# An antibody Fv against a RelE/ParE family toxin

The surface this antibody covers lies mostly on two helices of the target, a type II toxin-antitoxin system RelE/ParE family toxin from Actinomycetes. It also takes in the loop between them and part of a neighbouring strand, and it mixes charged side chains with hydrophobic ones.

Target sequence: MTYRWSQLDEARTELREAASFLEDEREGWGDRFIDAVEAAIASIVESPHTWALHRGKARTPPVHTRSVAGFRYDIKYLVHGEEVVIIAYAHERRRPEYWARRVTS

Starting heavy-chain and light-chain variable domains: VH: QVQLQESGPGLVAPSQSLSITCTVSGFSLTSYAVNWVRQPPGKGLEWLGMILRSGSTDYNSALKSRLSISKDNSKSQVFLKMNSLHTDDTARYYCARREFLALDYWGQGTTVTVSS VL: DIVLTQSPASLSASVGETVTITCRASGNILGFLAWYQQKQGKSPQLLVYYADDLADGVPSRFSGSGSGTQYSLKINSLQPDDFGSYYCQHARVPTTFGGGTKLEIK

Predicted starting complex, target first:
């Protein structure tokens, strides 16, 4: 039932940058953000096909979105075989589909 | 240019209190958290706690009841106090600057021996 | 609290060899892991943060890797100055250290 998961290098960089930015905004926000990301990832890997599809260009495999509770970030991911691949930790105000070039058809 | 230096009592009797001062230079205590870490002789590193830029503190849960961390931003000093010492508290005590998710600069440490 | 298990506890290798030290976390730590070097009688020094980013001034023969619960520090082409102990750290609060790996050259 629980999937393996990985993240693209670009996503991993975004995670650190987001956490650092939030911590600079207010002490403790970086850690809270990482906790919320962990919870979101746990929900994804437990049931990866349950969460909403990203609204935009259709893709194969499809890109899903999962919100990070309490923060204005979404996790963009796809499922490849038995593995969840995290494509992005996308801030709501980023240009839509800015991560699209990370995904090859 | 970033430096941290610990100053402590050296030898302390059991059941007494330990006080160590960390004097920092090259950065402001309003801009960086400072952590305390100890190392018993021949053993590994143990995190004790930290004081945040704001003055808020977090402690190792196993030691929390005996620890107090405070600071004086204007004097560039961080203080560690540990009550009710045991011989197991014999260690080298370090202060270290925290750059989010890492301890990037460490003091040289000060050895505290708890012995009757 | 996250428990970090380092292996091996000690390691002997020759100058010029490549060694790998591992750190296993009791839960997923999302790459929030740092590596420190401590030479005999000295303070720890930061080598790697966020699993694979080298700290300023650290030679490129050091590299970190890993994700999830499994992390490694690799030292290519060992130099005499690389003797000492190496510690991993879960770099989030509450923070914890691994038990250490002692690297001896012979």
């Amino acid at each position: 039932m629980t999937y393996r998961w990985s993240q693209l290098d670009e996503a991993r960089t975004e995670l650190r940058e987001a956490a650092s930015f939030l911590e600079d905004e207010r002490e403790g926000w970086g850690d809270r953000f990482i906790d919320a990301v962990e919870a979101a990832i746990a929900s994804i890997v437990e049931s990866p096909h349950t969460w909403a599809l990203h609204r935009g260009k259709a893709r194969t495999p499809p890109v899903h979105t999962r919100s990070v509770a309490g923060f204005r970030y979404d996790i963009k991911y796809l499922v490849h075989g038995e593995e969840v691949v995290i494509i992005a930790y996308a801030h709501e105000r980023r240009r839509p589909e800015y991560w699209a070039r990370r995904v090859t058809s | 240019q970033v430096q941290l230096q610990e100053s402590g009592p050296g030898l302390v009797a059991p059941s007494q209190s330990l006080s160590i001062t960390c004097t920092v230079s090259g950065f402001s205590l309003t801009s960086y958290a400072v952590n305390w870490v100890r190392q018993p002789p021949g053993k590994g590193l143990e995190w004790l706690g930290m004081i945040l830029r704001s003055g808020s503190t977090d402690y190792n849960s196993a030691l929390k009841s005996r620890l107090s961390i405070s600071k004086d931003n204007s004097k560039s000093q961080v203080f560690l106090k540990m009550n009710s010492l045991h011989t197991d508290d014999t260690a080298r005590y370090y202060c270290a600057r925290r750059e989010f998710l890492a301890l990037d600069y460490w003091g040289q440490g000060t050895t505290v021996t708890v012995s009757s | 609290d996250i428990v970090l298990t380092q292996s091996p506890a000690s390691l002997s290798a020759s100058v010029g060899e490549t060694v790998t030290i591992t750190c296993r976390a009791s839960g997923n730590i999302l790459g929030f892991l740092a590596w420190y070097q401590q030479k005999q009688g000295k303070s720890p020094q930061l080598l790697v943060y966020y699993a694979d980013d080298l700290a300023d001034g650290v030679p490129s023969r050091f590299s970190g890797s890993g994700s999830g619960t499994q992390y490694s520090l690799k030292i290519n082409s060992l130099q005499p100055d690389d003797f000492g102990s190496y510690y991993c750290q879960h770099a989030r609060v509450p923070t914890t250290f691994g038990g250490g790996t002692k690297l001896e050259i012979k």

Every structure and binding outcome here is computed, and none has been tested by experiment. Residues are numbered sequentially along each chain, without an antibody numbering scheme. Each trial modifies the running best, initially the starting design, and is judged against it.

## 1. Light-chain L30I + D52S

What is the expected affinity change for the light-chain L30I + D52S variant?

Prediction: A decrease.

In CDR-L1, L30 rests against target W5 and E38, and isoleucine adds target L15 and V37. In CDR-L2, serine reduces the D52 salt bridge with target R12 to a hydrogen bond, although light-chain D53 now pairs with that arginine. The lost charge may outweigh the extra packing, but neither substitution is tested alone. The starting design stays.

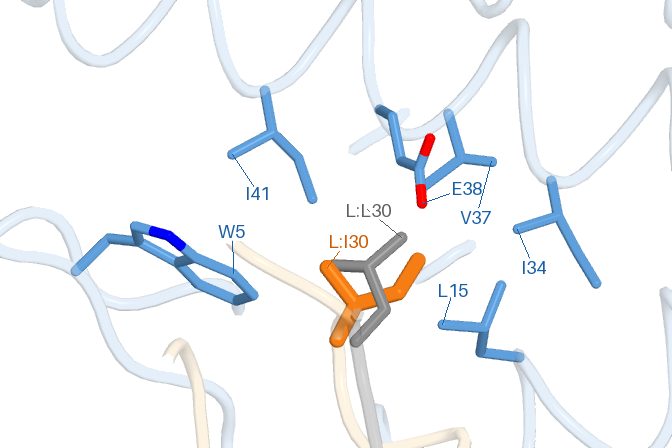
Light-chain L30I near target W5, L15, V37 and E38, with the old side chain gray, the new one orange and target residues blue. Only one of the repeated predictions is pictured each time, with dashes for its possible hydrogen bonds; a bond that most other predictions lack is treated as absent in the text.

## 2. Light-chain N28Y + Y50F

How does the light-chain N28Y + Y50F variant fare against the target, compared with the running best?

Prediction: It fares worse.

At position 28, tyrosine touches target W5 just as asparagine does. Y50, in CDR-L2, lies against target R12 and R16 and hydrogen-bonds to the R12 backbone. Phenylalanine, lacking the hydroxyl, loses that bond and the R12 packing, though its own backbone bonds to R12. Heavy-chain R98 gains a salt bridge with target D31, but heavy-chain F100 loses target A19, S20 and E23, suggesting a shift along the helix. Neither substitution is kept.

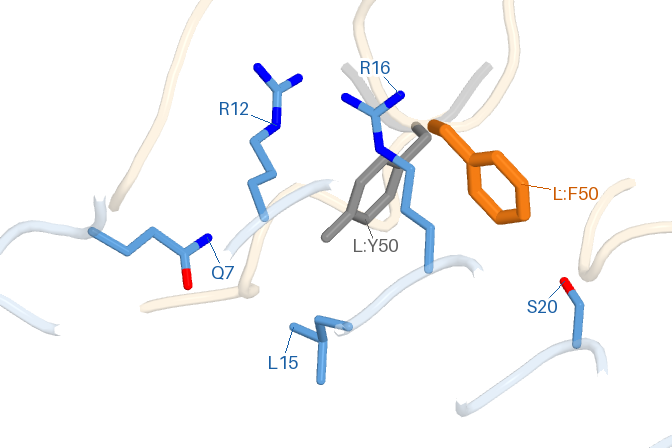
Light-chain Y50F beside target R12, L15 and R16.

## 3. Heavy-chain L103M + light-chain D53E

Does heavy-chain L103M + light-chain D53E damage the interface?

Prediction: No, it likely benefits binding.

Position 103, in CDR-H3, has no persistent target contact as either leucine or methionine. In CDR-L2, glutamate preserves the salt bridge that D53 makes with target R16, and elsewhere heavy-chain R98 pairs with target D31. The longer acid may reach its partner more comfortably, or methionine may help indirectly; the contacts do not settle which. Both enter the running best.

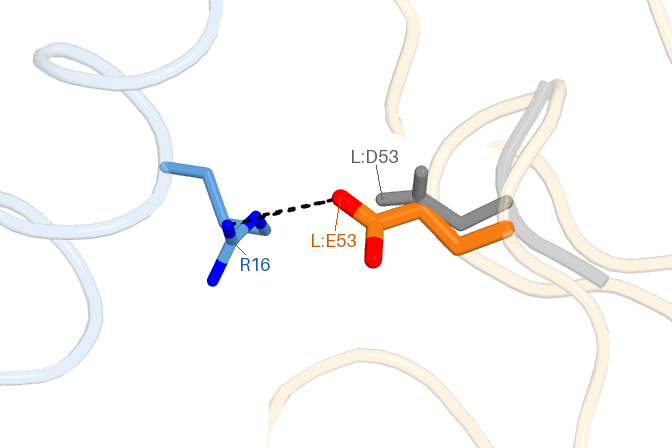
Light-chain D53E next to target R16.

## 4. Heavy-chain L52Y

Does heavy-chain L52Y reduce binding to the target?

Prediction: No, binding holds at about the same level.

This CDR-H2 position leans on target E27, in the loop between the helices, whether it carries leucine or tyrosine. The ring and hydroxyl find no new partner, which may be why the extra size brings nothing. Leucine stays.

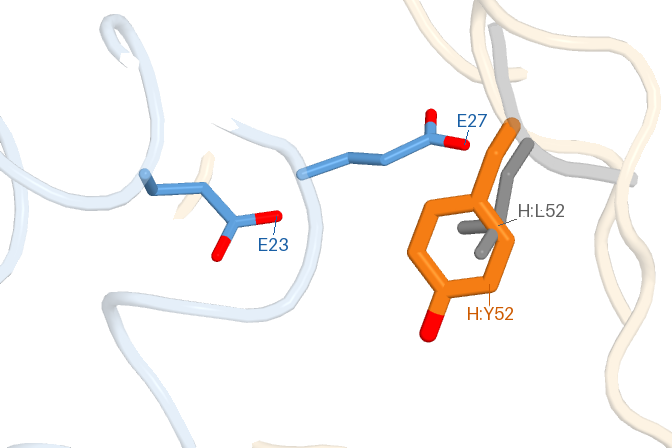
Heavy-chain L52Y with target E23 and E27.

## 5. Heavy-chain F100M + light-chain Y50L

Is the heavy-chain F100M + light-chain Y50L variant a poorer binder than the running best?

Prediction: Yes, a far poorer binder.

F100, in CDR-H3, spans both helices, touching target A19, S20, E23, G30 and I34. Y50 supplies packing and hydrogen bonding around target R12 and R16. With both rings replaced by aliphatic chains, the model cannot place the antibody reliably. Broad, rigid side chains probably suit these sites, though the blame cannot be divided. The pair is discarded.

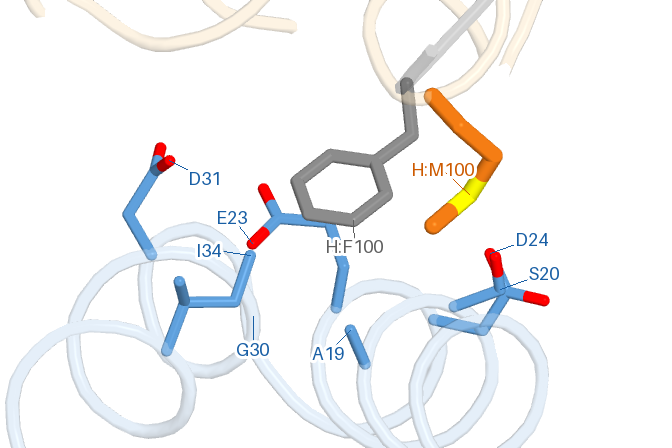
Heavy-chain F100M, overlaid on the earlier design's pose, among target A19, S20, E23, G30 and I34.

## 6. Light-chain Y50F + D52T

What happens to the expected affinity with light-chain Y50F + D52T?

Prediction: A large decrease.

Phenylalanine still lies against target R12 and R16 but loses the hydrogen bonds of Y50. Threonine offers R12 a hydrogen bond in place of a salt bridge. Light-chain F32 picks up target A19, while heavy-chain F100 loses target A19, S20 and E23. The same F100 loss accompanies Y50F in trial 2, hinting that the tyrosine hydroxyl helps position the antibody. The running best is unchanged.

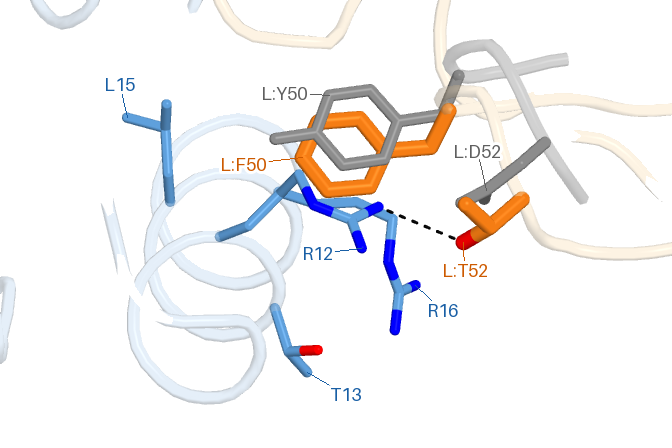
Light-chain Y50F + D52T around target R12, L15 and R16.

## 7. Light-chain L30T

How does light-chain L30T compare with the running best?

Prediction: It fares far worse.

Leucine fits against target W5 and E38; with threonine, no dependable binding pose emerges. This substitution comes alone, so we can tie the result to position 30. A short, polar side chain presumably cannot fill the hydrophobic space beside the tryptophan. L30 remains.

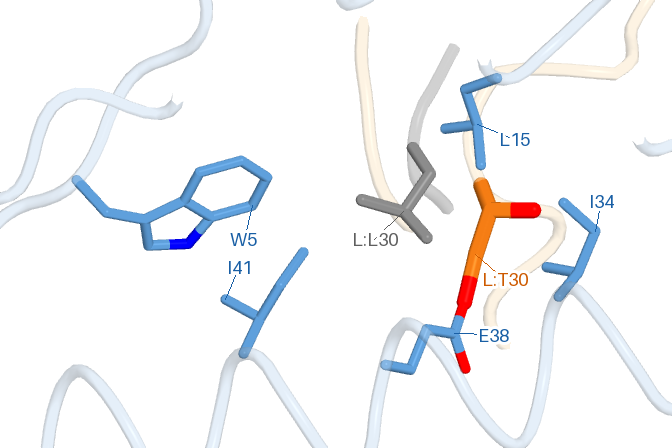
Light-chain L30T near target W5, L15 and E38.

## 8. Heavy-chain S54V + light-chain L30F

Would heavy-chain S54V + light-chain L30F harm the interface?

Prediction: Yes, binding likely suffers greatly.

In CDR-H2, S54 hydrogen-bonds to target E27 through both backbone and hydroxyl, and valine keeps only the backbone bond. Phenylalanine at light-chain 30 adds target L15 and I41 to W5 and E38, while heavy-chain F100 slips off target G30. The missing hydroxyl, an awkwardly large ring, or both could be responsible. Neither is carried forward.

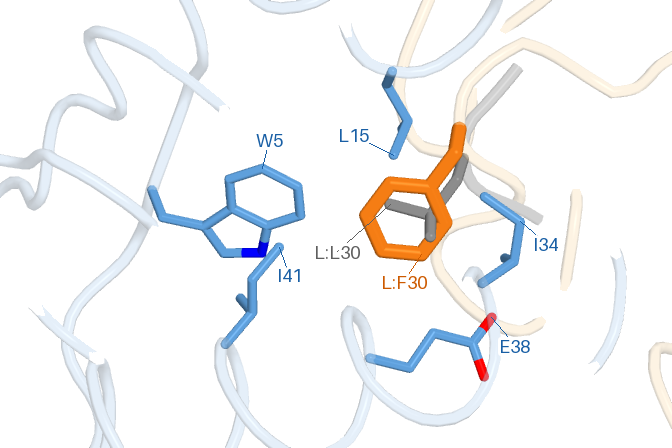
Light-chain L30F among target W5, L15, E38 and I41.

## 9. Light-chain F32G

Does light-chain F32G weaken binding to the target?

Prediction: Yes, it weakens it sharply.

F32, in CDR-L1, covers target L15 and I34, hydrophobic residues on separate helices. Glycine removes the side chain entirely, and the modelled complex no longer settles into a trustworthy arrangement. The likely costs are an uncovered greasy patch and a floppier binder loop. F32 is retained.

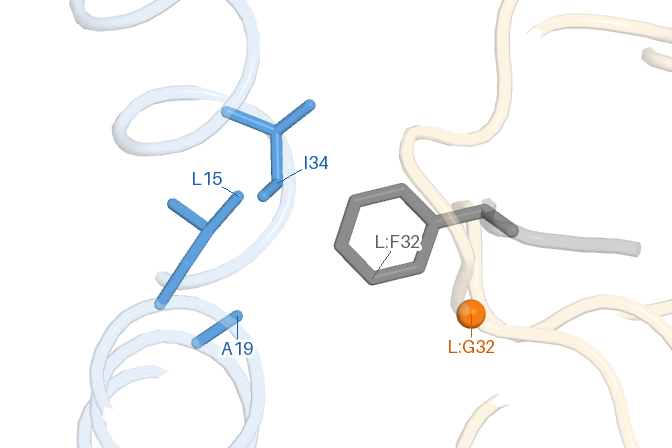
Light-chain F32G facing target L15, A19 and I34.

## 10. Heavy-chain L52K + light-chain N28M

Does the heavy-chain L52K + light-chain N28M variant bind more poorly than the running best?

Prediction: No, it is a better binder.

Lysine touches target E27 as leucine does, bringing a complementary charge nearby without forming a salt bridge. In CDR-L1, N28 reaches only target W5, whereas methionine extends to E38 and I41. A flexible, nonpolar chain plausibly suits this patch, though we cannot separate its effect from that of the lysine. Both join the running best.

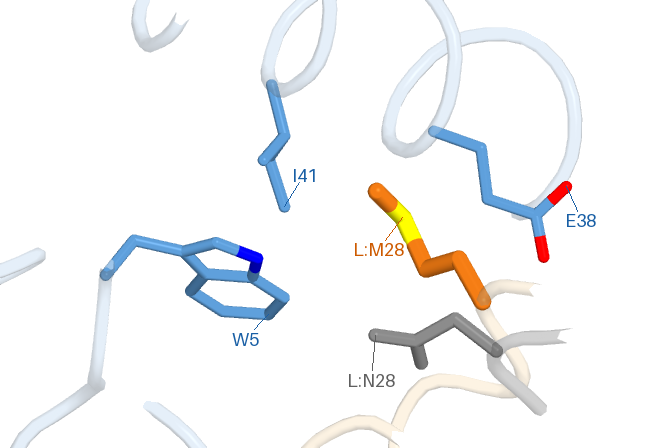
Light-chain N28M beside target W5, E38 and I41.

## 11. Heavy-chain F100Y + light-chain R92L

What affinity change should we expect from heavy-chain F100Y + light-chain R92L?

Prediction: A large decrease.

R92, in CDR-L3, forms salt bridges with target D31, D35 and E38, hydrogen-bonds to the target D31 backbone and rests on target I34. Leucine can supply none of the polar interactions. Tyrosine meanwhile adds a hydroxyl to the F100 ring between the helices. The variant has no reliable pose; losing the arginine is a plausible cause, but the tyrosine may contribute. Both are dropped.

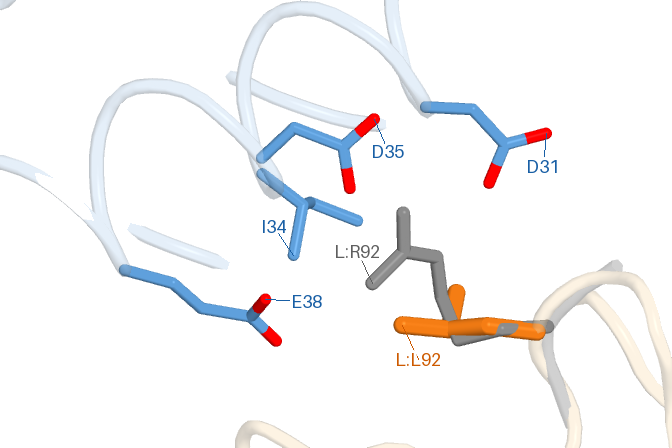
Light-chain R92L, superimposed on the earlier design's pose, with target D31, I34, D35 and E38.

## 12. Light-chain L30Y + R92K

How does light-chain L30Y + R92K measure up against the running best?

Prediction: It fares much worse.

In the running best, L30 now touches target W5, L15, V37 and E38. Tyrosine gives up L15 and V37 and gains I41. Lysine at 92 keeps target I34 and the D35 salt bridge but loses target D31 and E38, and heavy-chain R53 loses its salt bridge with target E27. Charge alone may be insufficient at 92, since arginine's broad guanidinium can engage more partners, but the tyrosine clouds the comparison. The running best stands.

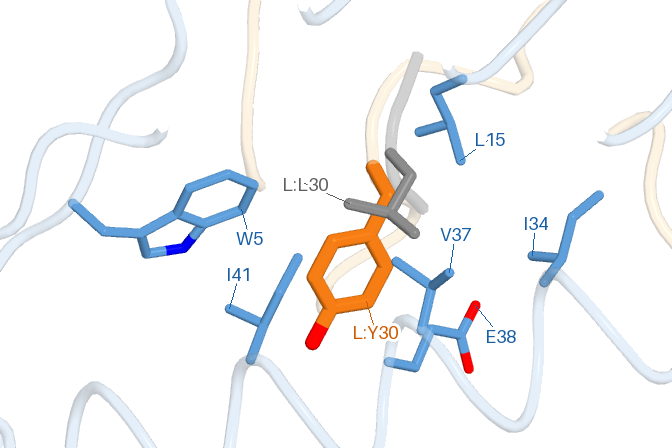
Light-chain L30Y among target W5, L15, V37, E38 and I41.

## 13. Light-chain Y50W

Can you tell whether light-chain Y50W damages the interface?

Prediction: Yes, binding likely suffers badly.

Tryptophan stays against target R16 but loses all of the tyrosine's packing and hydrogen bonding with target R12. Heavy-chain L101 also loses its contact with R16. Aromatic character is apparently not enough: the site seems to need tyrosine's shape and hydroxyl, which fits the phenylalanine and leucine variants too. Y50 stays.

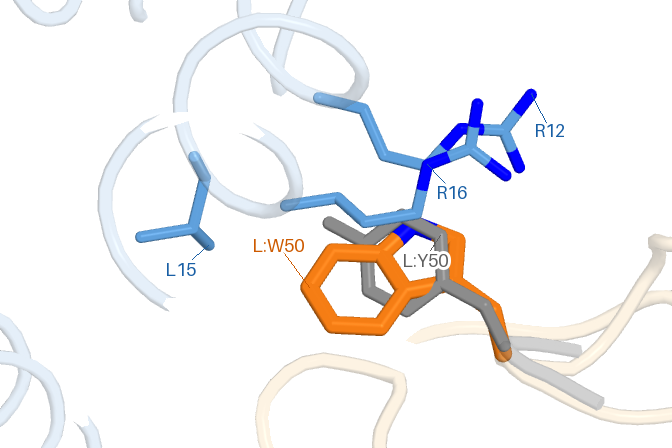
Light-chain Y50W against target R12, L15 and R16.

## 14. Heavy-chain R53Y + F100K

Does heavy-chain R53Y + F100K reduce binding?

Prediction: Yes, it reduces it greatly.

In CDR-H2, tyrosine preserves the R53 hydrogen bonds with target E23 and E27, and the E27 packing, but cannot form the salt bridge. Lysine at 100 holds no lasting contact where phenylalanine spans both helices. Light-chain D52 and E53 gain contacts with target R16, but heavy-chain L101 loses it, and light-chain Y50 loses its hydrogen bonds with target R12. The disturbance thus appears to spread across the interface. Neither substitution is kept.

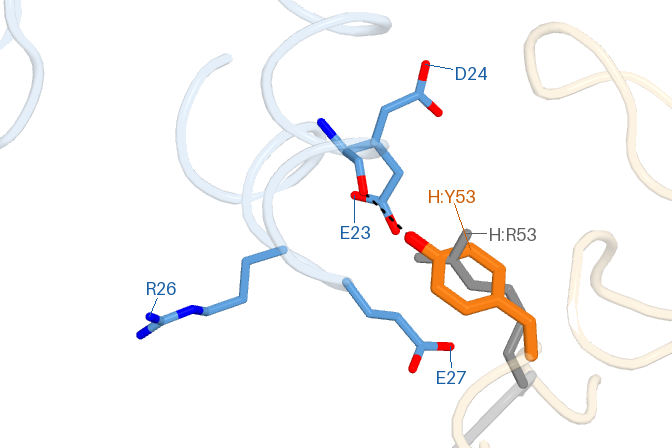
Heavy-chain R53Y near target E23, R26 and E27.

## 15. Heavy-chain K52R

Is heavy-chain K52R a poorer binder than the running best?

Prediction: No, a roughly equivalent binder.

Arginine, like lysine, lies against target E27 without a salt bridge. Together with trial 4, this suggests a tolerant position where several sizeable side chains make much the same contact. Lysine remains.

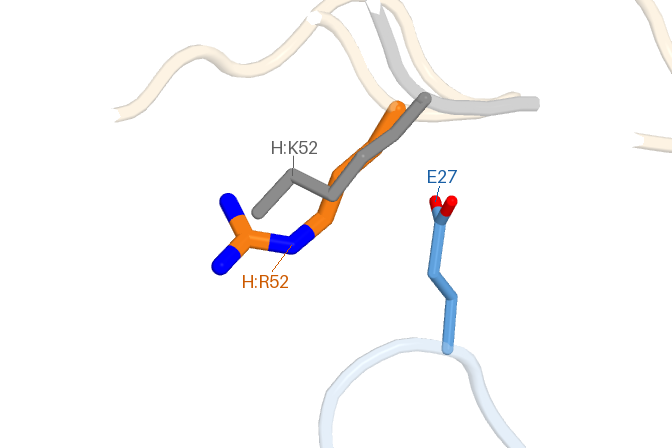
Heavy-chain K52R beside target E27.

## 16. Light-chain G31D

What is the expected affinity change for light-chain G31D?

Prediction: An increase.

This CDR-L1 glycine makes no consistent contact with the target. Aspartate nestles against target R12 and forms a salt bridge, while light-chain Y50 and D52 keep their own interactions with that arginine. The gain probably comes from placing a complementary charge at an unused position within reach. The substitution is kept.

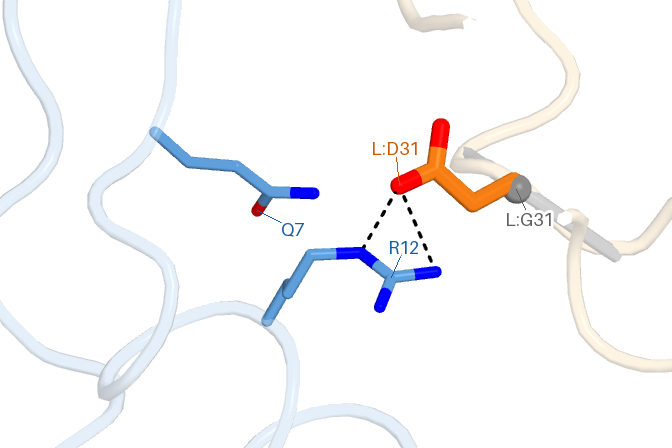
Light-chain G31D with target Q7 and R12.

## What this target wants from a binder

The overall best design carries heavy-chain L52K + L103M and light-chain N28M + G31D + D53E. Its modelled interface is confident, and it is predicted to bind far better than the starting design.

Final sequences: VH: QVQLQESGPGLVAPSQSLSITCTVSGFSLTSYAVNWVRQPPGKGLEWLGMIKRSGSTDYNSALKSRLSISKDNSKSQVFLKMNSLHTDDTARYYCARREFLAMDYWGQGTTVTVSS VL: DIVLTQSPASLSASVGETVTITCRASGMILDFLAWYQQKQGKSPQLLVYYADELADGVPSRFSGSGSGTQYSLKINSLQPDDFGSYYCQHARVPTTFGGGTKLEIK

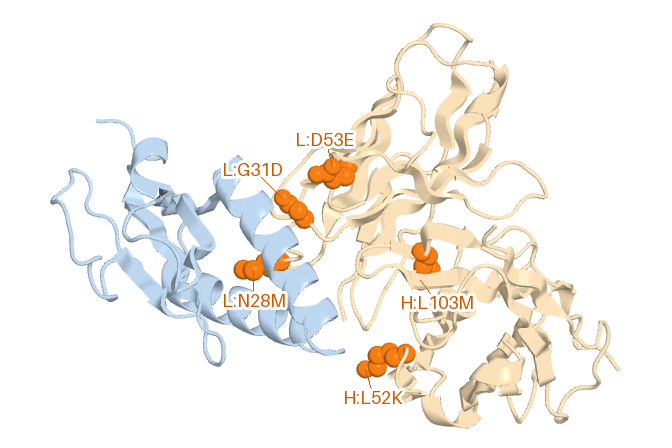
The final complex, with the target pale blue, the binder pale orange and side chains that differ from the start shown as orange spheres.

The predictions favor matching each charged patch. Target R12 suits acids at light-chain 31 and 52, alongside tyrosine at light-chain 50. The acidic cluster of target D31, D35 and E38 suits arginine at light-chain 92. Target E27 is held by heavy-chain R53 and the hydroxyl of heavy-chain S54, while heavy-chain 52 tolerates variety. Heavy-chain M103 and light-chain E53 arrive together and make no steady contact in the final model, so their roles remain uncertain.

For packing, the predictions favor phenylalanine at heavy-chain 100 and light-chain 32, each bridging the helices, with leucine at light-chain 30 and methionine at light-chain 28 around target W5. They argue against stripping the side chain from light-chain 32, putting a small polar residue at light-chain 30, or enlarging light-chain Y50 to tryptophan. Paired substitutions also caution, less conclusively, against aromatics at light-chain 30, replacing heavy-chain F100, and giving up established salt bridges or hydroxyl bonds.